The target, a flavodoxin-like domain-containing protein from Methanomicrobia: MSDFEVIYYSRGGNTKRLADAIAGELGVKAVDVKTAALSPDVKIIFLGSGCYGGKPGEDMVKFIQSGKLSGRKVALFGTSMGGIGKEVDEMAAALRQKGANVVGSYFCKGKGLLIFSRGHPNQDEIDGARKFAKEMAS

The starting design, a minibinder of 71 residues: QRVRRFVRGDERIVLRVERDADGRREVVADVTRPSGSRSRYEISEDEVRARLAAGRPSVLDLIAPAPDLLQ

Predicted complex (target, then binder):
């Protein structure tokens, strides 16, 4: 029985790379949001999304709006071309409106549509996600 | 409002005390890195005090140099 779940939405794989790194640090497997099932015994749920038009992915928005996370501790992660965390800000706002307890967040750059950003997330950004997971678990 | 700033390796850490909707204090730690990645942690005053009393590692161990942060 794990204390953690890691759930993600990722179109281009950027956010999945963070999710896999976080899940690996926590000793669990990352799960696509479309197939996620929440265990009532999990202490912290990690939710992550890419950024699409300044918003998290549609299936992640639907998941948050379902109300399944009310009263739960949630840690957020995200990637975007600019790396400024708007997807995380939007997820946090929606979660708080639904009564979730958002206790932390991590964001970094991810590969956008332009080739000049293809080196993201880089190793330092992936290691930052592992450190974030370790800090949240401690 | 009290704010403390630290450097840990190549990370810049900003600690501040904020109040939640119920008026309870919490420590917010913002961590920024040269890559541009950021972490944010929001930890209740009770959890901070419990971690300090237990001697457990965390980003909040950085408040030991600023013991008046929660005064």
């Amino acid at each position: 029985m794990s204390d953690f779940e890691v759930i993600y939405y990722s179109r281009g794989g950027n956010t999945k790379r963070l999710a896999d790194a976080i899940a690996g640090e926590l000793g669990v497997k990352a799960v696509d949001v479309k197939t996620a099932a929440l265990s009532p015994d999990v202490k912290i749920i990690f939710l992550g999304s890419g950024c699409y038009g300044g918003k998290p992915g549609e299936d992640m928005v639907k998941f948050i709006q379902s109300g399944k996370l009310s009263g739960r501790k949630v840690a957020l992660f995200g990637t975007s071309m600019g790396g400024i965390g708007k997807e995380v800000d939007e997820m946090a706002a929606a979660l708080r409106q639904k009564g979730a307890n958002v206790v932390g967040s991590y964001f970094c750059k991810g590969k956008g549509l332009l080739i000049f950003s293809r080196g993201h997330p880089n190793q330092d950004e992936i290691d930052g996600a592992r450190k974030f997971a370790k800090e949240m678990a401690s | 409002q009290r704010v403390r700033r630290f450097v840990r390796g190549d990370e810049r850490i900003v600690l501040r005390v904020e109040r939640d909707a119920d008026g309870r204090r919490e420590v917010v730690a913002d961590v920024t890195r040269p890559s541009g990645s950021r972490s944010r942690y929001e930890i209740s005053e009770d959890e901070v005090r419990a971690r300090l009393a237990a001697g457990r590692p965390s980003v909040l161990d950085l408040i030991a140099p600023a013991p008046d942060l929660l005064q």

The site on the target had two main parts. One was a strand running from Gly104 to Cys108, with Val102 and Val103 in the loop before it and Arg96 on a nearby helix. The other was a helix bearing Lys131, Phe132, Glu135 and Met136, followed by Ser138.

The starting binder laid its fourth strand alongside the target strand. Binder Arg38, Arg40 and Glu42 made backbone hydrogen bonds with target Phe107, Ser105 and Val103, respectively, as neighboring strands do in a β-sheet. Binder Tyr41 rested against the helix, where Glu11 and Val59 of the binder also made contact.

All structures and binding effects described here were computed, and none has been checked by experiment. Each round mutated the parent sequence, meaning the best design up to that point, and was judged against it.

## Round 1: V14Q and S39D

Together, V14Q and S39D were predicted to weaken binding severely. Binder Val14, on the second strand, had no lasting contact with the target, while Ser39, on the fourth, grazed target Ser105, Tyr106 and Phe132. The variant could not be placed reliably on the target. A carboxylate may have been costly to bury there, or glutamine may have disturbed the binder's fold, but the two effects could not be separated. Both mutations were dropped.

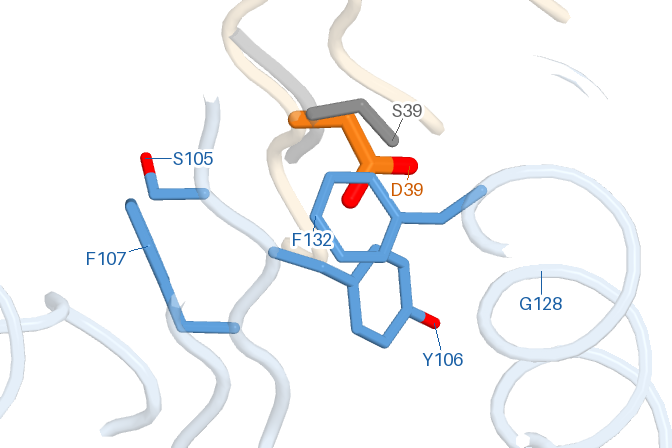
S39D, with the variant laid onto the earlier pose, showing the old side chain in gray, the new one in orange, and target Ser105, Tyr106, Phe107, Gly128 and Phe132 in blue. Throughout, dashed lines are the polar contacts of just the one model drawn; the text counts only contacts that most of the models share.

## Round 2: E42F and S44P

The variant carrying E42F and S44P ranked higher and became the parent sequence. Binder Glu42 had formed a salt bridge with target Arg96. Phe42 instead lay against target Val102, Val103 and Gly104, a plausible setting for an uncharged side chain, and kept the backbone bond to Val103. Binder Arg40 also gained a salt bridge to target Asp89. Position 44 made no regular contact as serine or proline, though this round alone could not assign the gain to either mutation.

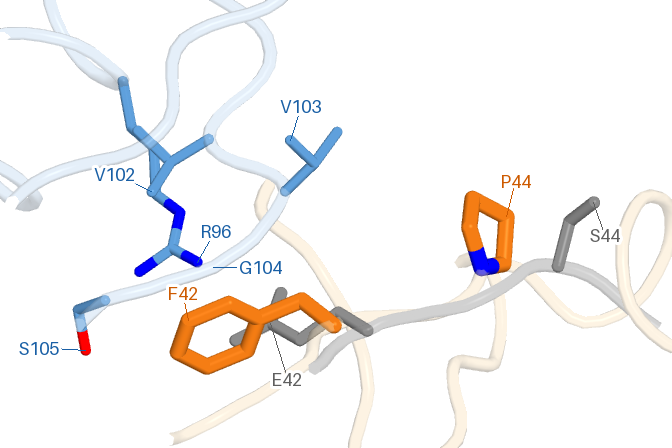
E42F and S44P, with target Arg96, Val102, Val103, Gly104 and Ser105.

## Round 3: F42E

With F42E, predicted binding was reduced. Binder Glu42 recovered its salt bridge to target Arg96, but the ring's packing disappeared, as did the links from binder Arg40 to target Asp89 and from binder Ser58 to target Ser138. Because Pro44 stayed in place, this comparison isolated position 42. An exposed salt bridge often repays little of the cost of stripping water from its charges, which may have been the case here. Phe42 was retained.

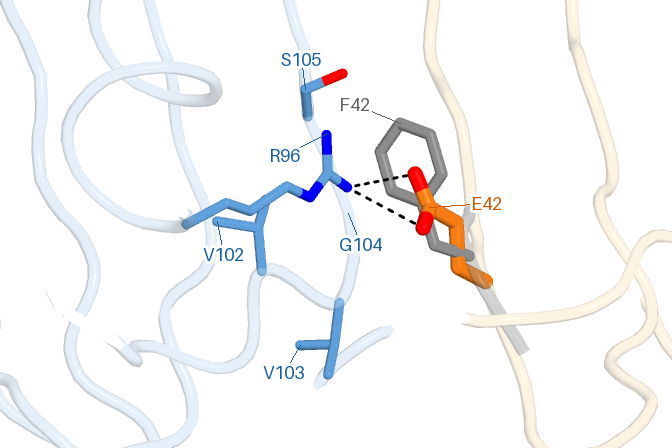
F42E beside target Arg96 and Val102 through Ser105.

## Round 4: P67A

P67A was predicted to strengthen binding and was carried forward. Neither proline nor alanine at this position, in the binder's second helix, held a contact with the target. Elsewhere, binder Glu11 and Leu60 settled against target Lys131 and binder Arg33 against target Gly128, while binder Ser58 lost its hydrogen bond to target Ser138. Alanine generally suits a helix better than proline, so the benefit may have come indirectly, through the binder's own shape.

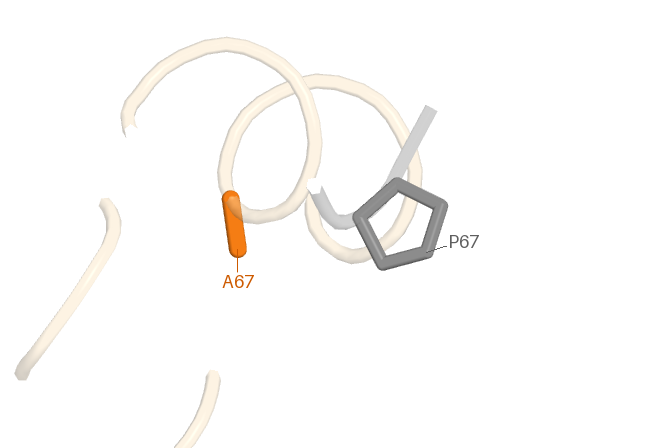
P67A, with the old binder laid onto the new pose and no target residue near enough to draw.

## Round 5: F42E and L62I

Combining F42E with L62I was predicted to be deleterious, and neither was kept. Binder Glu42 again paired with target Arg96 and still touched Val103, but no longer covered Val102 or Gly104. Binder Leu62, in the second helix, had only brushed target Glu135, and Ile62 made no persistent contact. The salt bridge from binder Arg40 to target Asp89 was also lost. The result agreed with round 3, although Ile62 may have contributed.

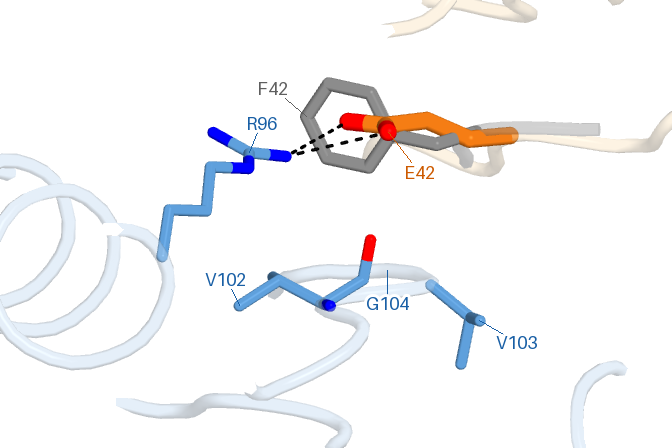
F42E with target Arg96, Val102, Val103 and Gly104.

## Round 6: R38W

R38W ranked lower than the parent sequence and was discarded. On the binder's fourth strand, tryptophan made the same backbone bond to target Phe107 as arginine had, and likewise leaned on that residue. The only contact lost was between binder Arg33 and target Gly128. These contacts explained little, but a rigid, bulky ring may have fitted less well than a flexible, positively charged chain.

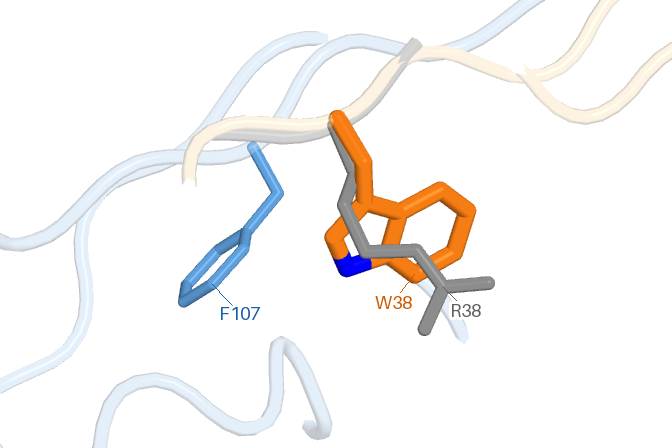
R38W next to target Phe107.

## Round 7: V59I

V59I was predicted to diminish binding, so valine stayed. In a binder loop, Val59 had both hydrogen-bonded through its backbone to target Glu135 and nestled against it. Ile59 preserved the bond but lost the packing. Although isoleucine is larger by only one methylene group, the loop apparently sat better against the target helix with valine.

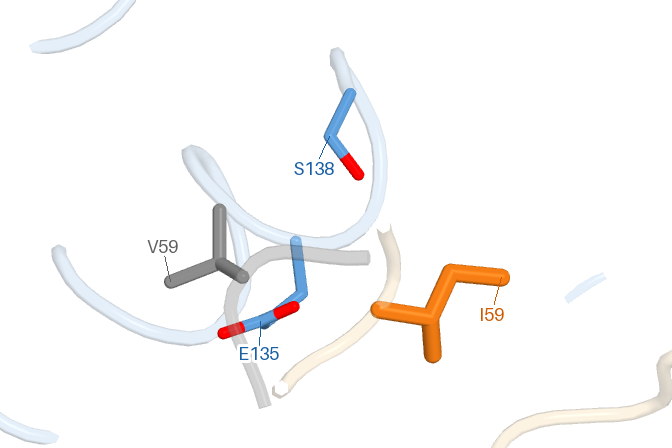
V59I near target Glu135 and Ser138, with the old binder laid onto the new pose.

## Round 8: G23R

G23R left predicted binding essentially unchanged and was not adopted. This position on the binder's third strand did not engage the target with either residue. The salt bridge between binder Arg40 and target Asp89 vanished without an evident penalty, which suggested that it contributed little.

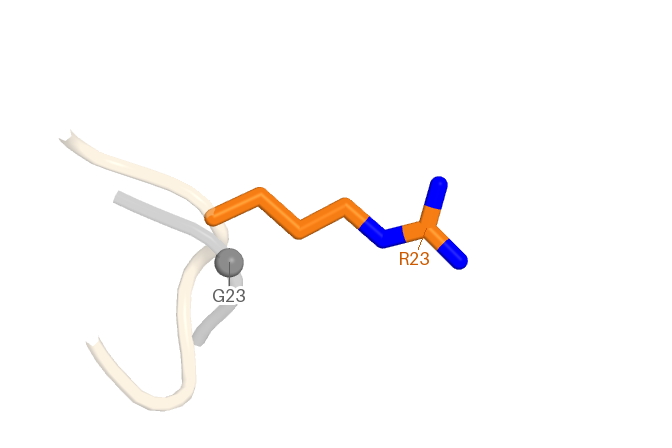
G23R, with no target residue close enough to be shown.

## Round 9: Y41F

Y41F was predicted to be neutral, and the parent sequence kept its tyrosine. Binder Phe41 sat against target Phe132, Glu135 and Met136 just as Tyr41 had, so the ring seemed sufficient for that packing. Meanwhile, binder Arg33 and Ser35 gained a salt bridge and a hydrogen bond, respectively, to target Asp124, and Arg33 approached the like charge of target Lys131. Any cost of removing the hydroxyl could have been masked by these shifts.

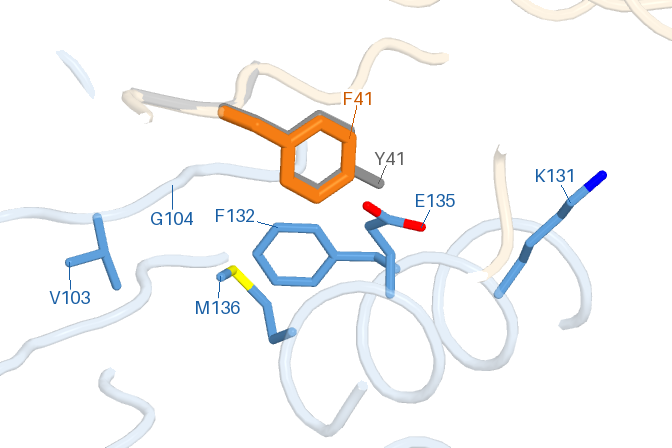
Y41F among target Val103, Gly104, Lys131, Phe132, Glu135 and Met136.

## Round 10: R40L and F42L

The double mutant R40L and F42L ranked about level with the parent sequence and was set aside. Binder Leu40 gave up the salt bridge to target Asp89, and binder Leu42 touched only Val103 of the three target residues the ring had covered. Both backbone bonds, to target Ser105 and Val103, survived. Strand pairing therefore seemed to matter more here than either the arginine's charge or the ring's breadth.

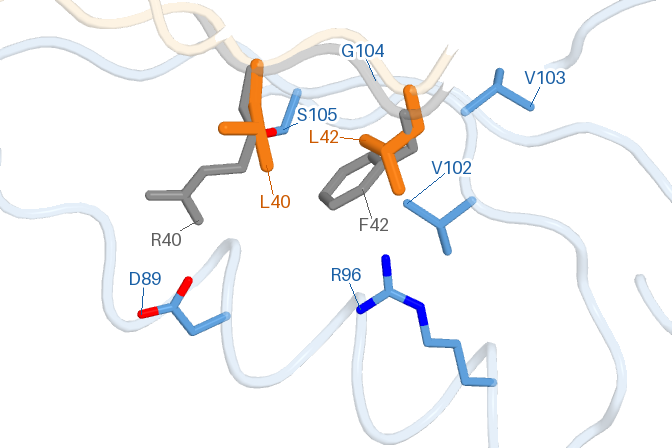
R40L and F42L with target Asp89, Arg96 and Val102 through Ser105.

## Round 11: R38F and V59K

Predicted binding fell when R38F and V59K were introduced together, and both were rejected. Binder Phe38 maintained the backbone bond and packing with target Phe107. Binder Lys59 scarcely reached target Glu135 despite their opposite charges, and the hydrogen bonds from binder positions 58 and 59 to that glutamate were lost. Among other shifts, binder Arg51 gained a bond to the backbone of target Ser138. Either mutation could have been responsible, given rounds 6 and 7.

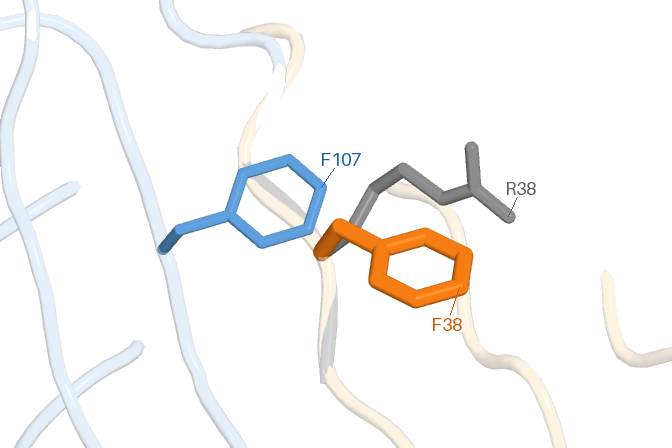
R38F alongside target Phe107.

## Round 12: E11A

E11A was predicted to boost binding and joined the parent sequence. Glu11, on the binder's second strand, had lain against target Lys131 and formed a salt bridge with it, whereas Ala11 made no lasting contact. Binder Arg33 shifted from target Gly128 onto Lys131 despite their like charges, and binder Leu60 left that lysine. The backbone of binder Val59 gained a hydrogen bond to target Ser138. The cause of the gain was not obvious, but the rearranged interface may have been worth more than the salt bridge.

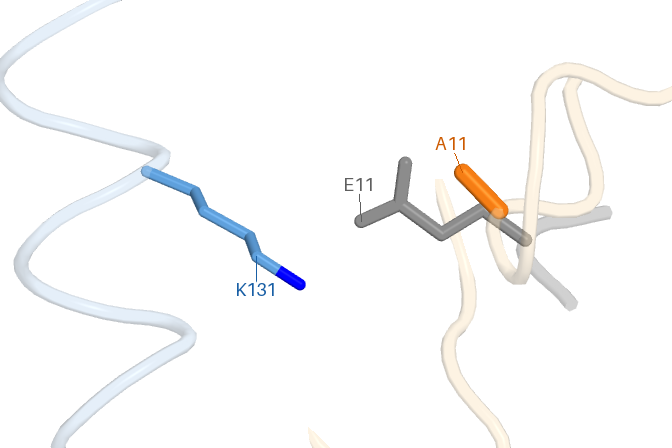
E11A and target Lys131.

## Round 13: Y41F

Made in the parent sequence that now carried Ala11, Y41F was predicted to be strongly deleterious, and Tyr41 remained. The binder's ring still met target Phe132, Glu135 and Met136, and no change in contacts accounted for the drop. The same mutation had been neutral in round 9, so its predicted effect appeared to depend on the rest of the sequence.

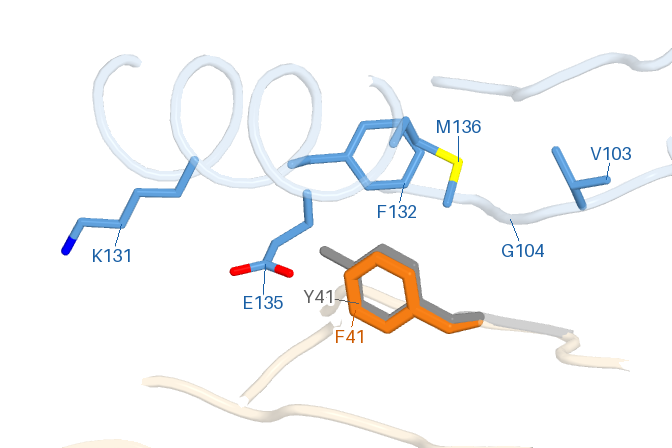
Y41F with target Val103, Gly104, Lys131, Phe132, Glu135 and Met136.

## Round 14: R38K and F42Y

R38K with F42Y made no appreciable difference to predicted binding, and the parent sequence stood. Binder Lys38 reproduced arginine's contacts with target Phe107, and binder Tyr42 reproduced phenylalanine's with target Val102, Val103 and Gly104. Both exchanges conserved the side chain's character, long and cationic in one case and aromatic in the other, which probably explained the tolerance.

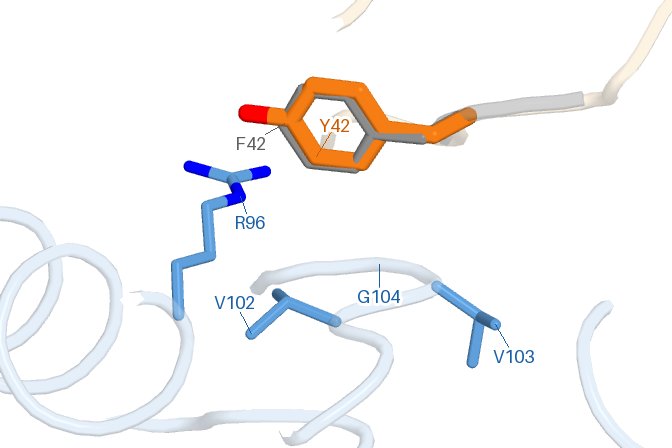
F42Y near target Arg96, Val102, Val103 and Gly104.

## Round 15: F42S

F42S was predicted to be neutral and was not carried forward. Binder Ser42 held the backbone bond and side-by-side contact with target Val103 but no longer covered Val102 or Gly104, and binder Val59 lost its bond to target Ser138. Since even a small polar residue could stand in for the ring, the earlier advantage of Phe42 probably owed more to removing glutamate than to adding aromatic surface.

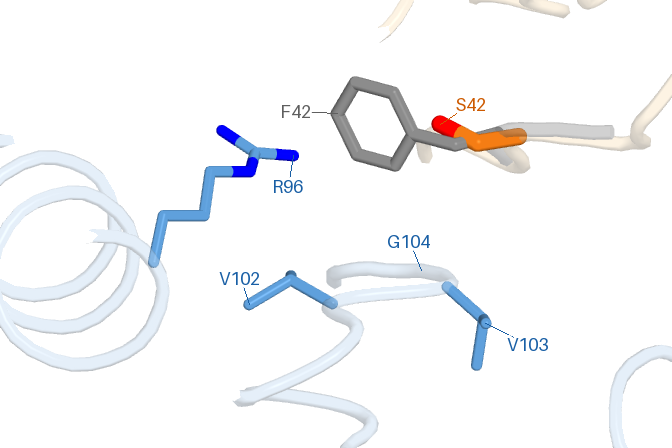
F42S beside target Arg96, Val102, Val103 and Gly104.

## Round 16: R38G

R38G ranked far lower and was dropped. Binder Gly38 still made the backbone bond to target Phe107 but had no side chain to lay against it. The losses spread to the hydrogen bonds from binder Ser37 and Val59 to target Tyr106 and Ser138, and to the contact of binder Arg33 with target Lys131. Glycine is a poor strand former, so it may have loosened the pairing strand as well as removing packing.

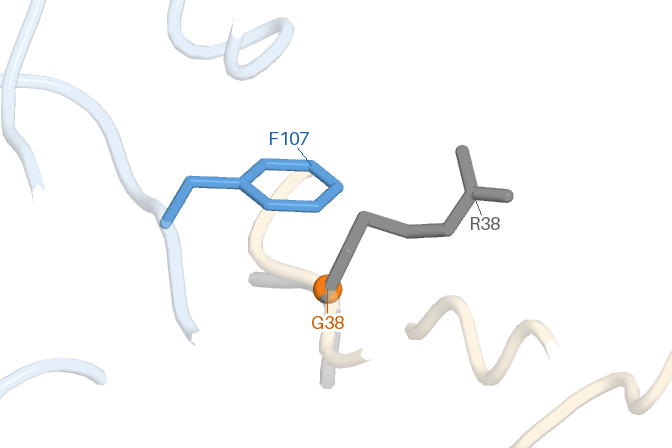
R38G with target Phe107.

## Round 17: V7R

Predicted binding was sharply reduced by V7R, which was not kept. Position 7, on the binder's first strand, had no stable target contact before or after. Nevertheless, binder Arg33 came away from target Lys131, and binder Val59 lost its bond to target Ser138. The effect was presumably indirect, perhaps because a long charged residue disrupted packing that valine had supported within the binder.

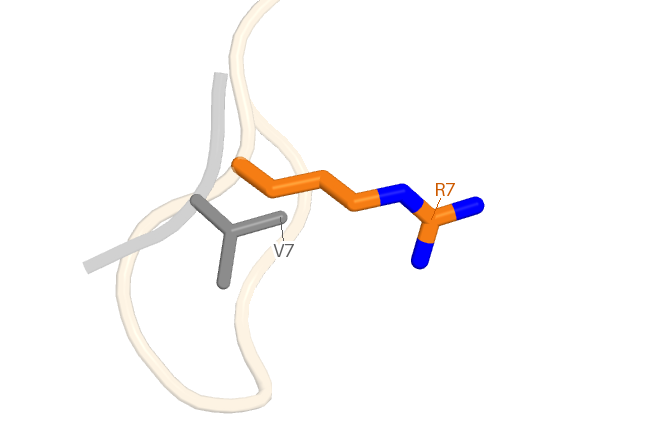
V7R, with no target residue in drawing range.

## Round 18: R33W

R33W was predicted to weaken binding greatly, so Arg33 stayed on the binder's third strand. Tryptophan still rested on target Lys131 and removed the close approach of two positive charges, but the bond from binder Val59 to target Ser138 was lost. That bond had also disappeared in the neutral round 15, so it was unlikely to explain so large a drop. The bulky indole may simply have been hard to accommodate.

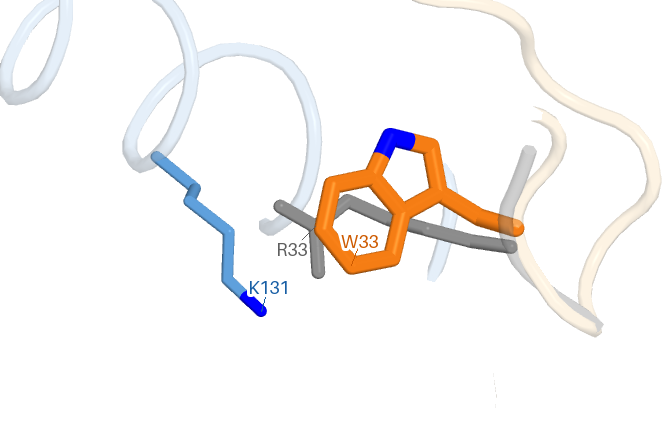
R33W next to target Lys131.

## Round 19: R40N and Y41H

The variant with R40N and Y41H ranked lower and did not replace the parent sequence. Binder Asn40 kept the backbone bond to target Ser105 and added another hydrogen bond to it. Binder His41 bonded to target Glu135 and still lay against Glu135 and Met136, but lost Phe132, which binder Ser39 now contacted. The smaller, more polar ring may have covered this hydrophobic patch less well, although neither mutation was tested alone.

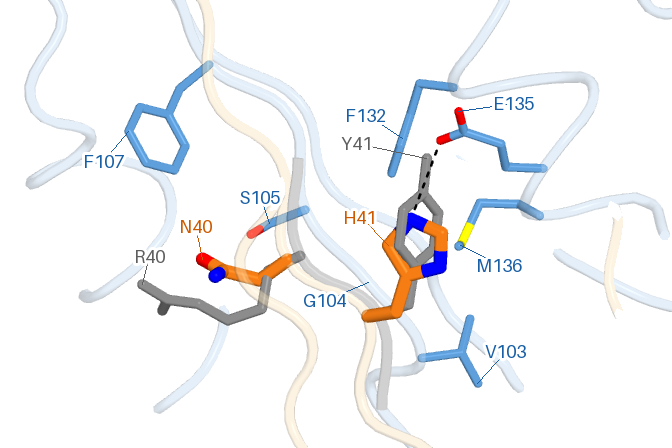
R40N and Y41H with target Val103, Gly104, Ser105, Phe107, Phe132, Glu135 and Met136.

## The final design and what the predictions favored

The best design carried E11A, E42F, S44P and P67A. It ranked far higher than the start, and its interface was predicted with confidence.

Its sequence: QRVRRFVRGDARIVLRVERDADGRREVVADVTRPSGSRSRYFIPEDEVRARLAAGRPSVLDLIAPAADLLQ

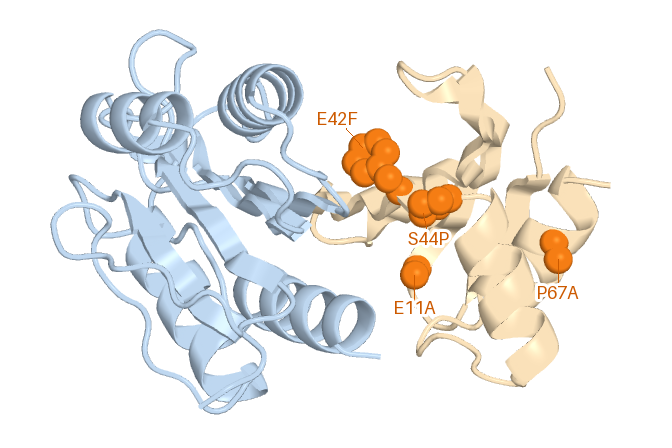
The whole final complex, with the target in pale blue, the binder in pale orange and the side chains that differ from the start as orange spheres.

The predictions favored a binder that paired with the target strand through the backbones of binder positions 38, 40 and 42, with binder Ser37 against target Tyr106 and Cys108. Position 38 did best with a long, flexible, positive side chain over target Phe107, and variants with glycine or an aromatic ring there ranked lower. Position 40 tolerated leucine in a double mutant. Position 42 accepted uncharged residues of quite different sizes, while glutamate was disfavored despite its salt bridge.

Against the target helix, the predictions favored tyrosine at binder position 41, covering target Phe132, Glu135 and Met136, with phenylalanine an unreliable substitute. The binder loop from Ser58 to Leu60 supplied hydrogen bonds to target Glu135 and Ser138, and did best with valine at 59. Near target Lys131, which formed a salt bridge with binder Asp10 in the final model, alanine was preferred to glutamate at binder position 11, and arginine to tryptophan at 33.

Away from the interface, the predictions favored alanine over proline at binder position 67 and valine over arginine at 7. They argued against combining Gln14 with Asp39 in the binder, and against assuming that a larger side chain or an extra salt bridge would improve the fit to this target.